# A Helical Minibinder for a DUF5063 Domain Protein

The starting design is a 76-residue minibinder that lays its second and third helices, and the loop after them, against a largely helical surface of a DUF5063 domain-containing protein from Bacteroidota.

Target sequence: MNLYTKNIVEFVTVGVEYCAFMEHSDEKQSQVFIEVMQKLLPLLYMKTAMLEKPIPVGDDDIQVFVTESDYEAIKQSVSRLVAANDAYYDGESAASISENLTDIYQDIKNFTLNYKEGNQAVSNDALYSCIENFETYWGKQLLNALKHIHEIRYNPQNDENDDNNISIDNY

Starting binder: MTREEARRALREFVERSEGMDSEDFYYEAAQIIVEFAEVEDYQDFIALYAAEIAKNPYGISREKLLELIKAFLRRR

Structure prediction before any mutation:
């Protein structure tokens, strides 16, 4: 019911910023992407965790705004930025930063667009759905991705930091 | 929406905010965030607001939010 609280507006703000950052990832350097995501992901997690889940109204269609084409474009851009660091083992299975972050993007973007475009009932149910997905799905994926981003940031054994050394190789 | 229309809407929001109850205030704030996200100048405001949220773990006051908007409006 109460869709217009400080906590919800701050969640929406962080969500919009996360999505904008993902959408402009093709304009970023890899190190900038890692450093910003190291901070954005904990912030998004915290603001989502602070939300109270509304009681769903139940009847209205929540629209799917993020198409498969949109998803793949975002994922490909992130995959290119993180390059060899994209694949990792999350403790249970093979995982991908680009897939984790784009799954989060898809849910957050669908939420913010339903919140913008929908009536109060649609906005309420979109928020409910987003929090449900956080609780059951992407909250854990966020933490897995953040752990791997921490390793990239503080254990620089891969070649991304050696792009300048590749320049030394130019003949 | 043009840059000038968005700036006028923000000025009008700041003026009206003095008389708003909390729900009306945050309703209009939310509309600004989602409606203006694609207006170029206001992507910078969204980033500034998110950065301020990061500094204040339990949220920023509505007075601080208004200060951010006013500071943004002083930019050219």
């Amino acid at each position: 019911m109460n869709l217009y609280t400080k906590n919800i507006v701050e969640f929406v703000t962080v969500g919009v910023e996360y999505c904008a950052f993902m959408e402009h990832s093709d304009e970023k350097q890899s190190q900038v992407f890692i450093e910003v995501m190291q901070k954005l992901l904990p912030l998004l997690y915290m603001k989502t965790a602070m939300l109270e889940k509304p009681i769903p109204v139940g009847d209205d269609d929540i629209q799917v705004f993020v198409t498969e084409s949109d998803y793949e474009a975002i994922k490909q851009s992130v995959s290119r930025l993180v390059a060899a660091n994209d694949a990792y083992y999350d403790g249970e299975s093979a995982a991908s930063i680009s897939e984790n972050l784009t799954d989060i993007y898809q849910d957050i973007k669908n939420f913010t667009l339903n919140y913008k475009e929908g009536n109060q009932a649609v906005s309420n149910d979109a928020l409910y759905s987003c929090i449900e997905n956080f609780e059951t799905y992407w909250g854990k994926q966020l933490l897995n991705a953040l752990k791997h981003i921490h390793e990239i940031r503080y254990n620089p054994q891969n070649d991304e930091n050696d792009d300048n050394n590749i320049s030394i190789d130019n003949y | 929406m043009t840059r000038e229309e968005a700036r006028r809407a923000l000025r009008e929001f700041v003026e009206r905010s003095e008389g708003m109850d909390s729900e009306d205030f945050y309703y209009e704030a939310a509309q600004i965030i989602v409606e203006f996200a694609e207006v170029e100048d206001y992507q910078d405001f969204i980033a500034l607001y998110a950065a301020e949220i990061a500094k204040n773990p339990y949220g920023i006051s509505r007075e601080k939010l208004l200060e951010l908007i006013k500071a943004f409006l002083r930019r050219r």

Binder helix 2 covers the target from Tyr4 to Val16 and reaches Tyr115 and Lys116. Helix 3 rests on the target from Glu10 to Glu17 and on Leu43 and Lys47, while the following loop meets target Lys6, Glu10 and Met46.

All structures and outcomes here are computed, and none has been confirmed by experiment. Each mutant is made from, and compared with, the baseline, meaning the best design so far. Substitutions always refer to the binder.

## Ala50Asp/Ile53Leu/Gly59Ser

Binder Ala50 rests on target Glu17, Ile53 sits among target Glu10, Thr13, Val14 and Lys47, and Gly59 grazes target Lys6, Glu10 and Lys47. With these substitutions, the binder ends up binding worse in the prediction. Ser59 hydrogen-bonds to target Lys6, but Leu53 finds no steady partner and Asp50 brings its negative charge close to target Glu17. Lost packing and repulsion may both contribute.

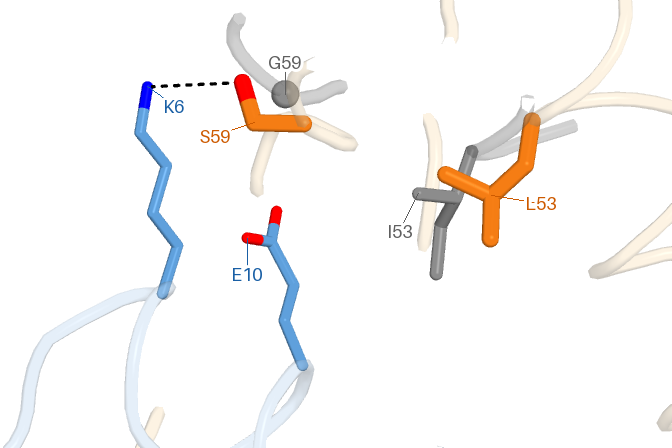
Ile53Leu and Gly59Ser near target Lys6 and Glu10, with the old binder laid onto the new pose, old side chains gray, new ones orange and target residues blue. Dashes in these pictures mark polar contacts in a single prediction; the text follows the consensus of the predictions, so the two can differ.

## Ala47Tyr/Ala50Glu/Ser61Ala

Binder Ala47 brushes target Glu17, Ala50 lies against it, and Ser61 skims target Lys6. This variant is predicted to reduce affinity. Tyr47 makes no lasting contact, and Ala61 stays marginal. Glu50 again puts an acid beside target Glu17, a plausible cost, although it is not tested alone.

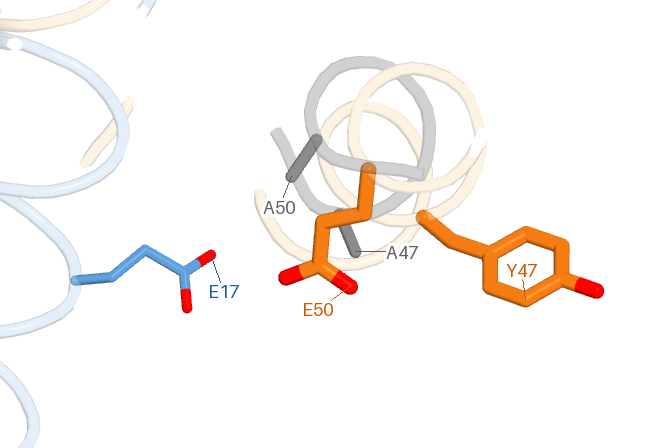
Ala50Glu and Ala47Tyr near target Glu17, with the old binder laid onto the new pose.

## Glu23Met

Binder Glu23, in helix 2, leans on target Tyr4. Should methionine be adopted here, the target is expected to be held far more weakly. The mutant cannot be placed on the target with confidence, so its contacts offer no explanation.

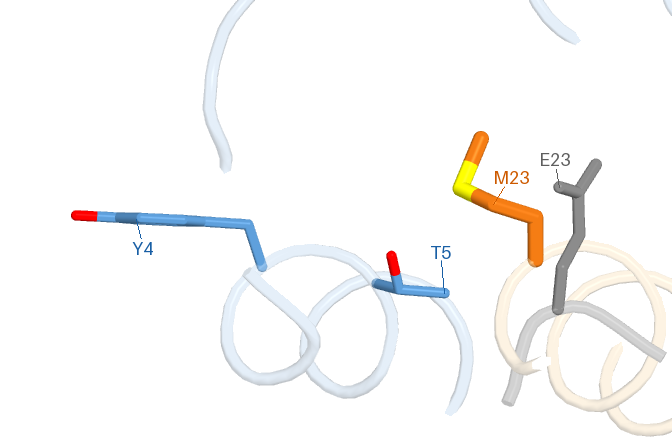
Glu23Met with target Tyr4 and Thr5.

## Ala54Ser

Binder Ala54, in helix 3, touches target Leu43. With serine in its place, the binder ends up with poorer predicted binding. Ser54 keeps the same partner, so the cost may come from setting a hydroxyl against a hydrocarbon side chain, or from serine's lower helix propensity.

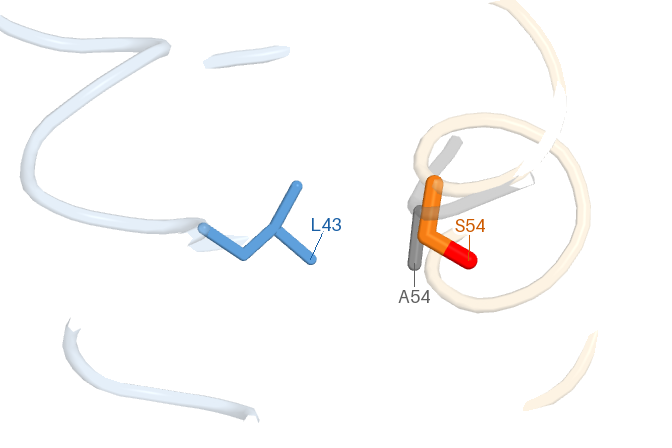
Ala54Ser with target Leu43.

## Tyr27Met/Ala29Arg

In binder helix 2, Tyr27 lies on target Tyr4 and Ala29 just reaches target Val9. The variant is strongly affinity-reducing in the model. Met27 still meets target Tyr4, while Arg29 presses on target Val9 and forms a salt bridge with target Glu10. Losing an aromatic ring or accommodating a long, charged side chain might outweigh that bridge, but the two cannot be separated.

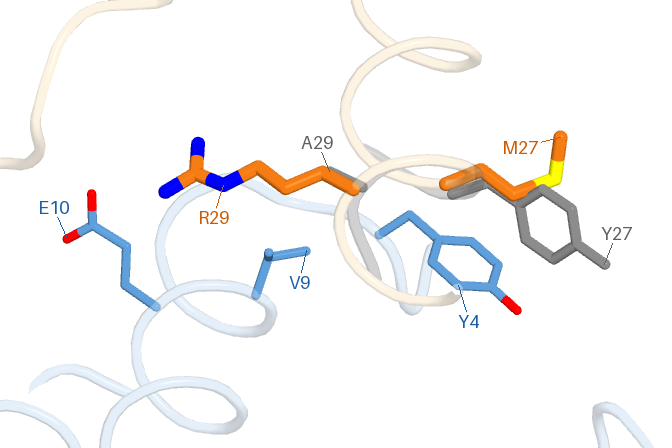
Tyr27Met and Ala29Arg with target Tyr4, Val9 and Glu10.

## Tyr49Arg

The ring of binder Tyr49, in helix 3, covers target Thr13. Should arginine replace it, the predicted hold on the target is much weaker. Arg49 only grazes target Glu10 and Thr13, and the binder's Ile33 and Ala50 lose target Val16 and Glu17, respectively. A flexible chain seems a poor replacement for a broad, rigid ring.

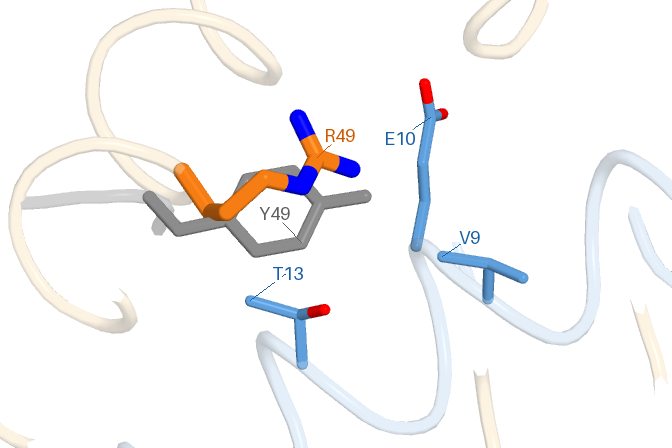
Tyr49Arg with target Val9, Glu10 and Thr13.

## Pro57Phe

Binder Pro57, in the loop after helix 3, rests on target Met46. As for phenylalanine here, the binder ends up binding worse in the model. Phe57 retains that partner, and binder Glu38 even gains a salt bridge with target Lys109. The contacts do not explain the loss, though proline's backbone restraint may help shape the loop.

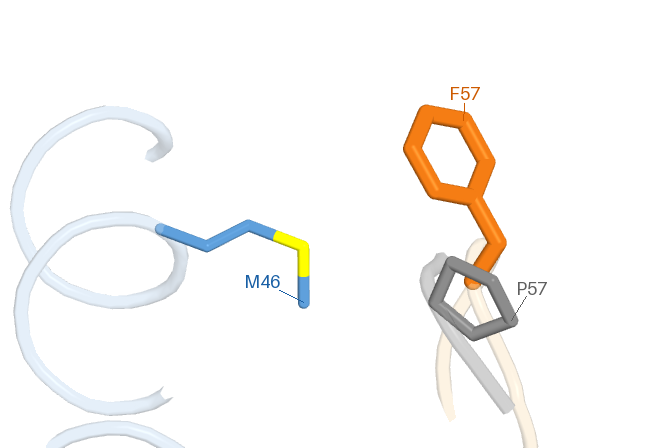
Pro57Phe with target Met46.

## Val34Ala/Ile53Val/Lys55Glu

Binder Val34 meets target Tyr115 and Lys116, Ile53 meets target Glu10, Thr13, Val14 and Lys47, and Lys55 has no steady partner. The computed effect is a large reduction in affinity. Ala34 loses target Tyr115, Val53 loses target Thr13 and Val14, and Glu55 stays unengaged. Shortening nonpolar side chains on both helices probably leaves the interface underfilled.

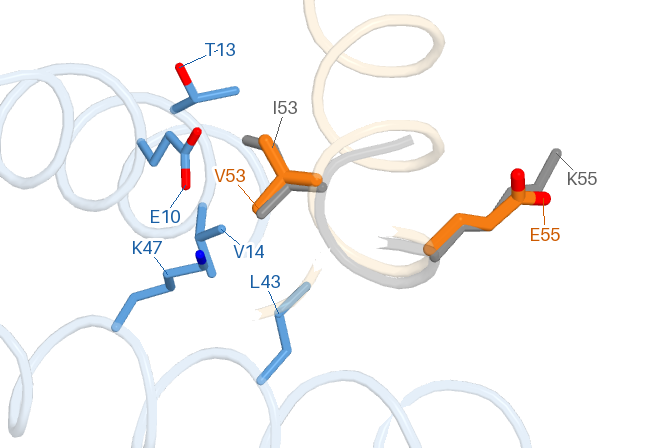
Ile53Val and Lys55Glu with target Glu10, Thr13, Val14, Leu43 and Lys47.

## Tyr26Glu/Tyr58His

Binder Tyr26 spans target Tyr4, Thr5, Lys6 and Val9, while loop residue Tyr58 brushes target Lys47 and Met50. Should both substitutions be adopted, the target is predicted to be held about as tightly as before. Glu26 lies along target Thr5, Lys6, Ile8 and Val9 and hydrogen-bonds to the Val9 backbone, perhaps compensating for the ring. His58 makes no steady contact. The baseline is kept.

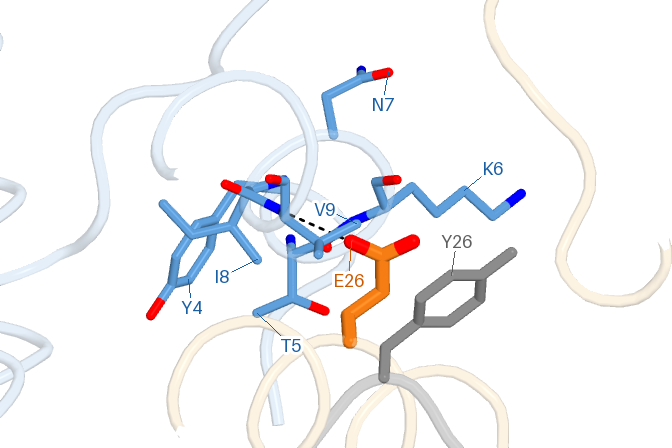
Tyr26Glu with target Tyr4, Thr5, Lys6, Asn7, Ile8 and Val9.

## Ile33Tyr/Ala50Phe/Ile60Asn

Binder Ile33 lies across target Val12, Thr13 and Val16, Ala50 faces target Glu17, and the backbone of Ile60 hydrogen-bonds to target Lys6 and Glu10. With these substitutions, the binder ends up with far worse predicted binding. Phe50 reaches target Val14, Glu17, Leu40 and Leu43, but Tyr33 keeps only target Thr13, and Asn60 bonds to target Glu10 while losing Lys6. The bulky rings may disturb how the helices seat, though no single cause is isolated.

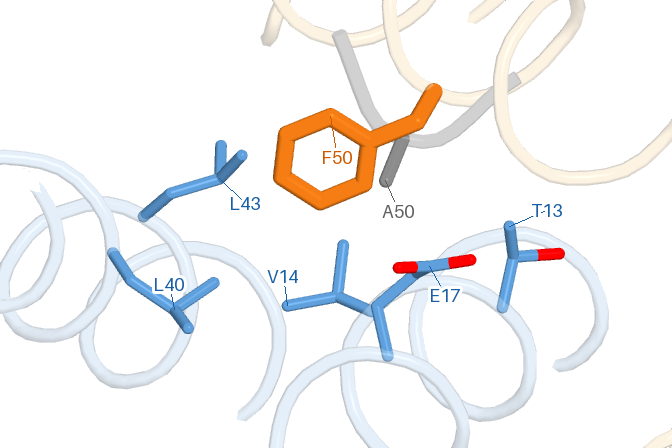
Ala50Phe with target Thr13, Val14, Glu17, Leu40 and Leu43.

## Ala30Gln

Binder Ala30, in helix 2, touches target Tyr115. The glutamine variant is affinity-neutral in the prediction and is not carried forward. Gln30 extends to target Tyr4 and Val12 as well as Tyr115. The cost of confining a flexible, polar side chain may cancel the added packing.

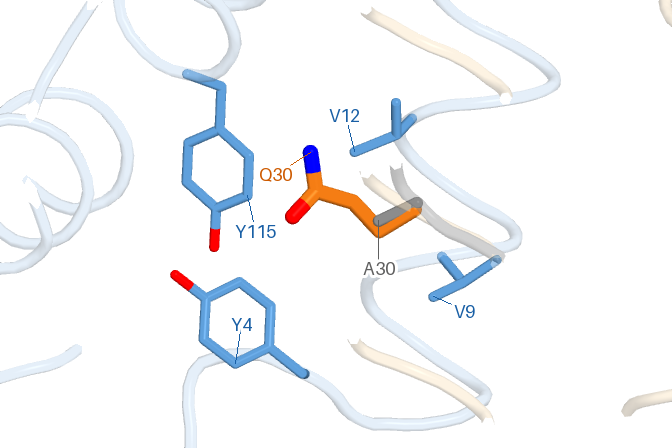
Ala30Gln with target Tyr4, Val9, Val12 and Tyr115.

## Ile46Val/Gly59Ala

Binder Ile46 rests on target Glu17, and Gly59 passes lightly over target Lys6, Glu10 and Lys47. Should this pair be adopted, the modelled hold on the target weakens. Val46 keeps its partner and Ala59 settles against target Lys6 and Glu10, so the contacts show no obvious defect. As with the earlier serine, a side chain at position 59 might constrain the loop, but the smaller Val46 could also be responsible.

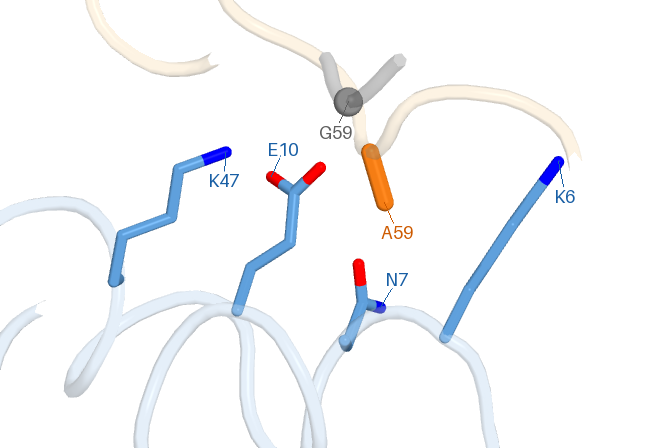
Gly59Ala with target Lys6, Asn7, Glu10 and Lys47.

## Tyr49Ser

Binder Tyr49 lies over target Thr13. As for serine here, the binder ends up binding much worse in the model. Ser49 scarcely reaches that threonine, and binder Pro57 loses target Met46. Since a small polar residue and a long charged one both fare badly, the ring's packing surface probably matters.

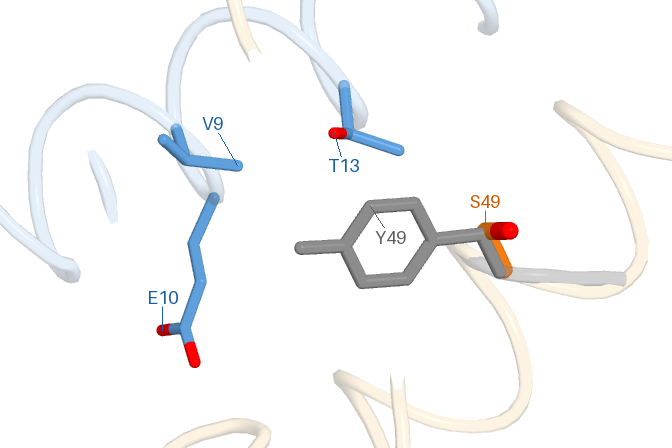
Tyr49Ser with target Val9, Glu10 and Thr13.

## Gln31Met

Binder Gln31, in helix 2, has no steady contact with the target. The methionine variant is predicted to enhance affinity and becomes the baseline. Met31 settles against target Tyr115. Its flexible, nonpolar side chain suits an aromatic neighbor, and probably adds packing without the cost of stripping water from an amide.

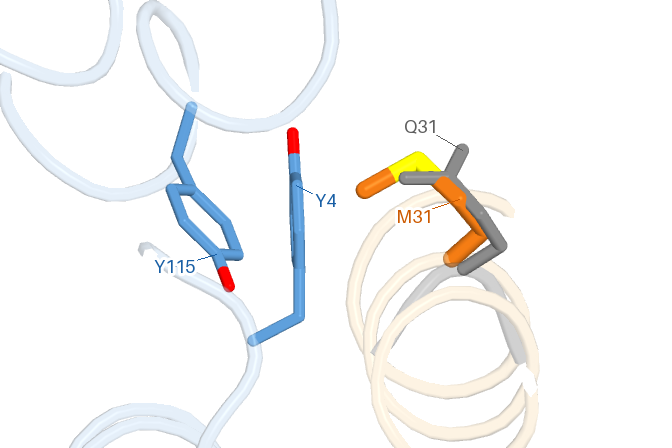
Gln31Met with target Tyr4 and Tyr115.

## Glu35Ala/Ala54Ser

Binder Glu35 lies against target Lys116, and Ala54 against target Leu43. Should both substitutions be adopted, the target is expected to be held more weakly. Ala35 hardly reaches the lysine, while Ser54 stays on the leucine. Ala54Ser was unfavorable alone, so any separate cost of removing the glutamate is unresolved.

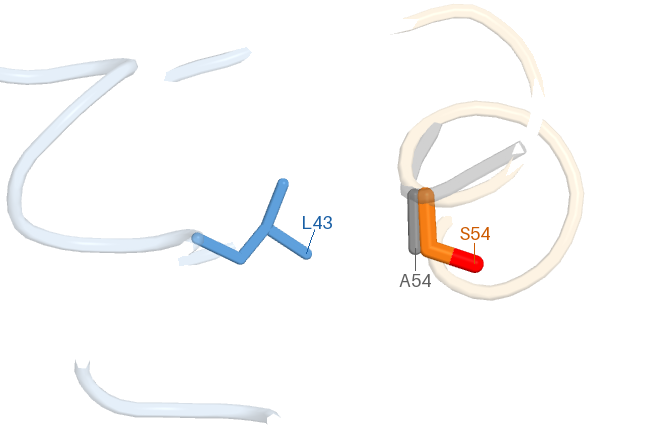
Ala54Ser with target Leu43.

## Tyr42Met/Ile60Val

Binder Tyr42, in helix 3, has no steady target partner, while Ile60 hydrogen-bonds through its backbone to target Lys6 and Glu10. With this pair, the binder ends up with better predicted binding, and both substitutions enter the baseline. Met42 remains off the interface and Val60 preserves the backbone bonds. Elsewhere, binder Ala30 gains target Val9 and binder Tyr26 loses target Tyr4. A subtle reseating is possible, but the contacts do not explain the gain.

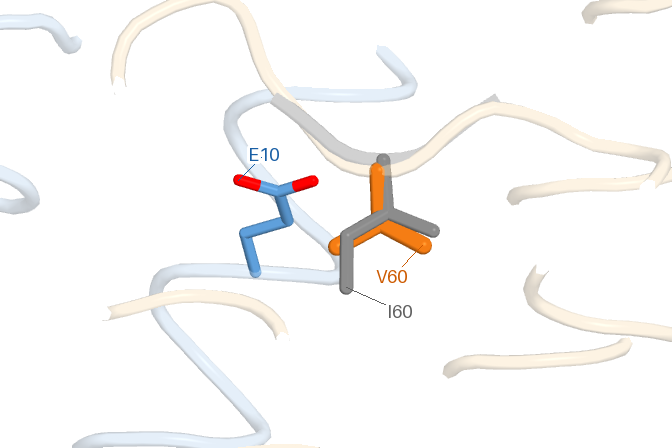
Ile60Val with target Glu10.

## Ala29Ile/Ala30Gly/Lys64Arg

Binder Ala29 grazes target Val9, Ala30 rests on target Val9 and Tyr115, and Lys64, in helix 4, makes no steady contact. This variant is affinity-enhancing in the model and becomes the baseline. Ile29 and Gly30 touch the target only lightly, and Arg64 remains unengaged.

The neighbors rearrange, however. Binder Met31 moves from target Tyr115 to Tyr4, binder Val34 also gains that Tyr4, and binder Ile46 gains target Thr13 as Ile33 loses it. Glycine may leave room for helix 2 to settle differently, although the gain belongs to the substitutions as a group.

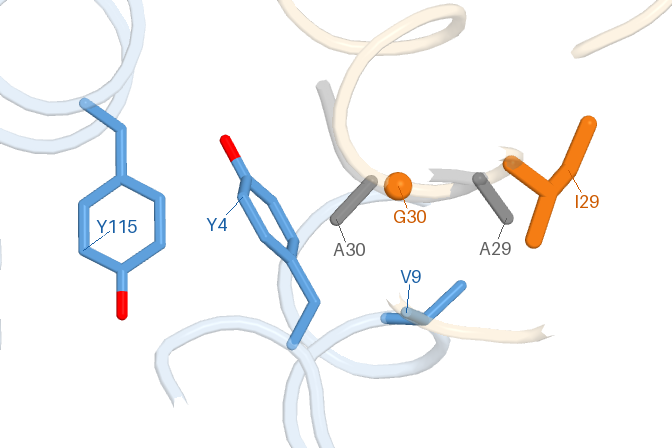
Ala30Gly and Ala29Ile with target Tyr4, Val9 and Tyr115.

## Tyr26Asp/Ala47Asn/Pro57Ile

Binder Tyr26 now lies on target Lys6 and Val9, and Ala47 brushes target Glu17. Pro57 rests on target Met46 and hydrogen-bonds through its backbone to target Lys47. Should these substitutions be adopted, the predicted hold on the target is weaker. Asp26 forms a salt bridge with target Lys6, and Asn47 hydrogen-bonds to target Glu17. But Ile57 loses target Met46, and binder Met31 and Val34 leave target Tyr4. The new polar bonds apparently do not repay the lost packing or the loss of proline.

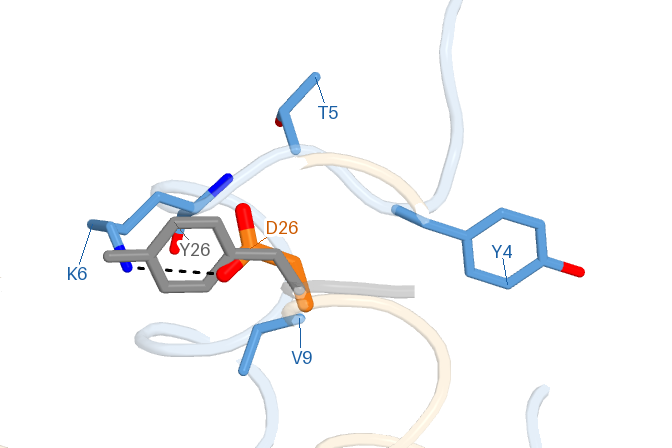
Tyr26Asp with target Tyr4, Thr5, Lys6 and Val9.

## The final design

The best design carries Ala29Ile/Ala30Gly/Gln31Met/Tyr42Met/Ile60Val/Lys64Arg. It is predicted to bind far better than the starting design, and its interface is modelled with confidence.

Final binder: MTREEARRALREFVERSEGMDSEDFYYEIGMIIVEFAEVEDMQDFIALYAAEIAKNPYGVSRERLLELIKAFLRRR

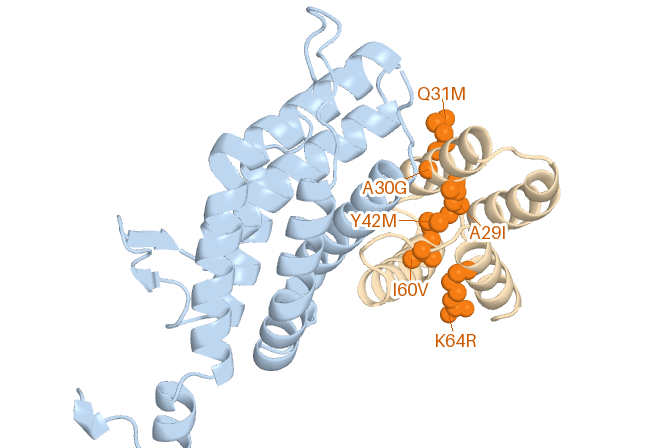
The whole final complex, with the target pale blue, the binder pale orange and side chains that differ from the start as orange spheres.

## What this target wants from a binder

The predictions favor nonpolar packing from both helices. On binder helix 2, Tyr27, Met31 and Val34 gather around target Tyr4, with Val34 also reaching target Tyr115 and Lys116. Methionine at position 31 is the only gain traced to a single substitution. Position 26 covers target Lys6 and Val9 with tyrosine, though glutamate appears tolerable. Binder Glu23 is best kept, for reasons that remain unclear.

On helix 3, the predictions favor the ring of Tyr49 over target Thr13 and small, nonpolar alanines at positions 50 and 54. Evidence from combined substitutions also supports isoleucine at 46, along target Thr13, Val16 and Glu17, and at 53, among target Glu10, Thr13, Val14 and Lys47. In the following loop, the favored arrangement has Pro57 against target Met46, glycine at 59, and a valine at 60 whose backbone bonds to target Lys6 and Glu10.

The predictions discourage acids facing target Glu17, a hydroxyl against target Leu43, shrinking the main packing residues, and giving up close packing for a new salt bridge or hydrogen bond.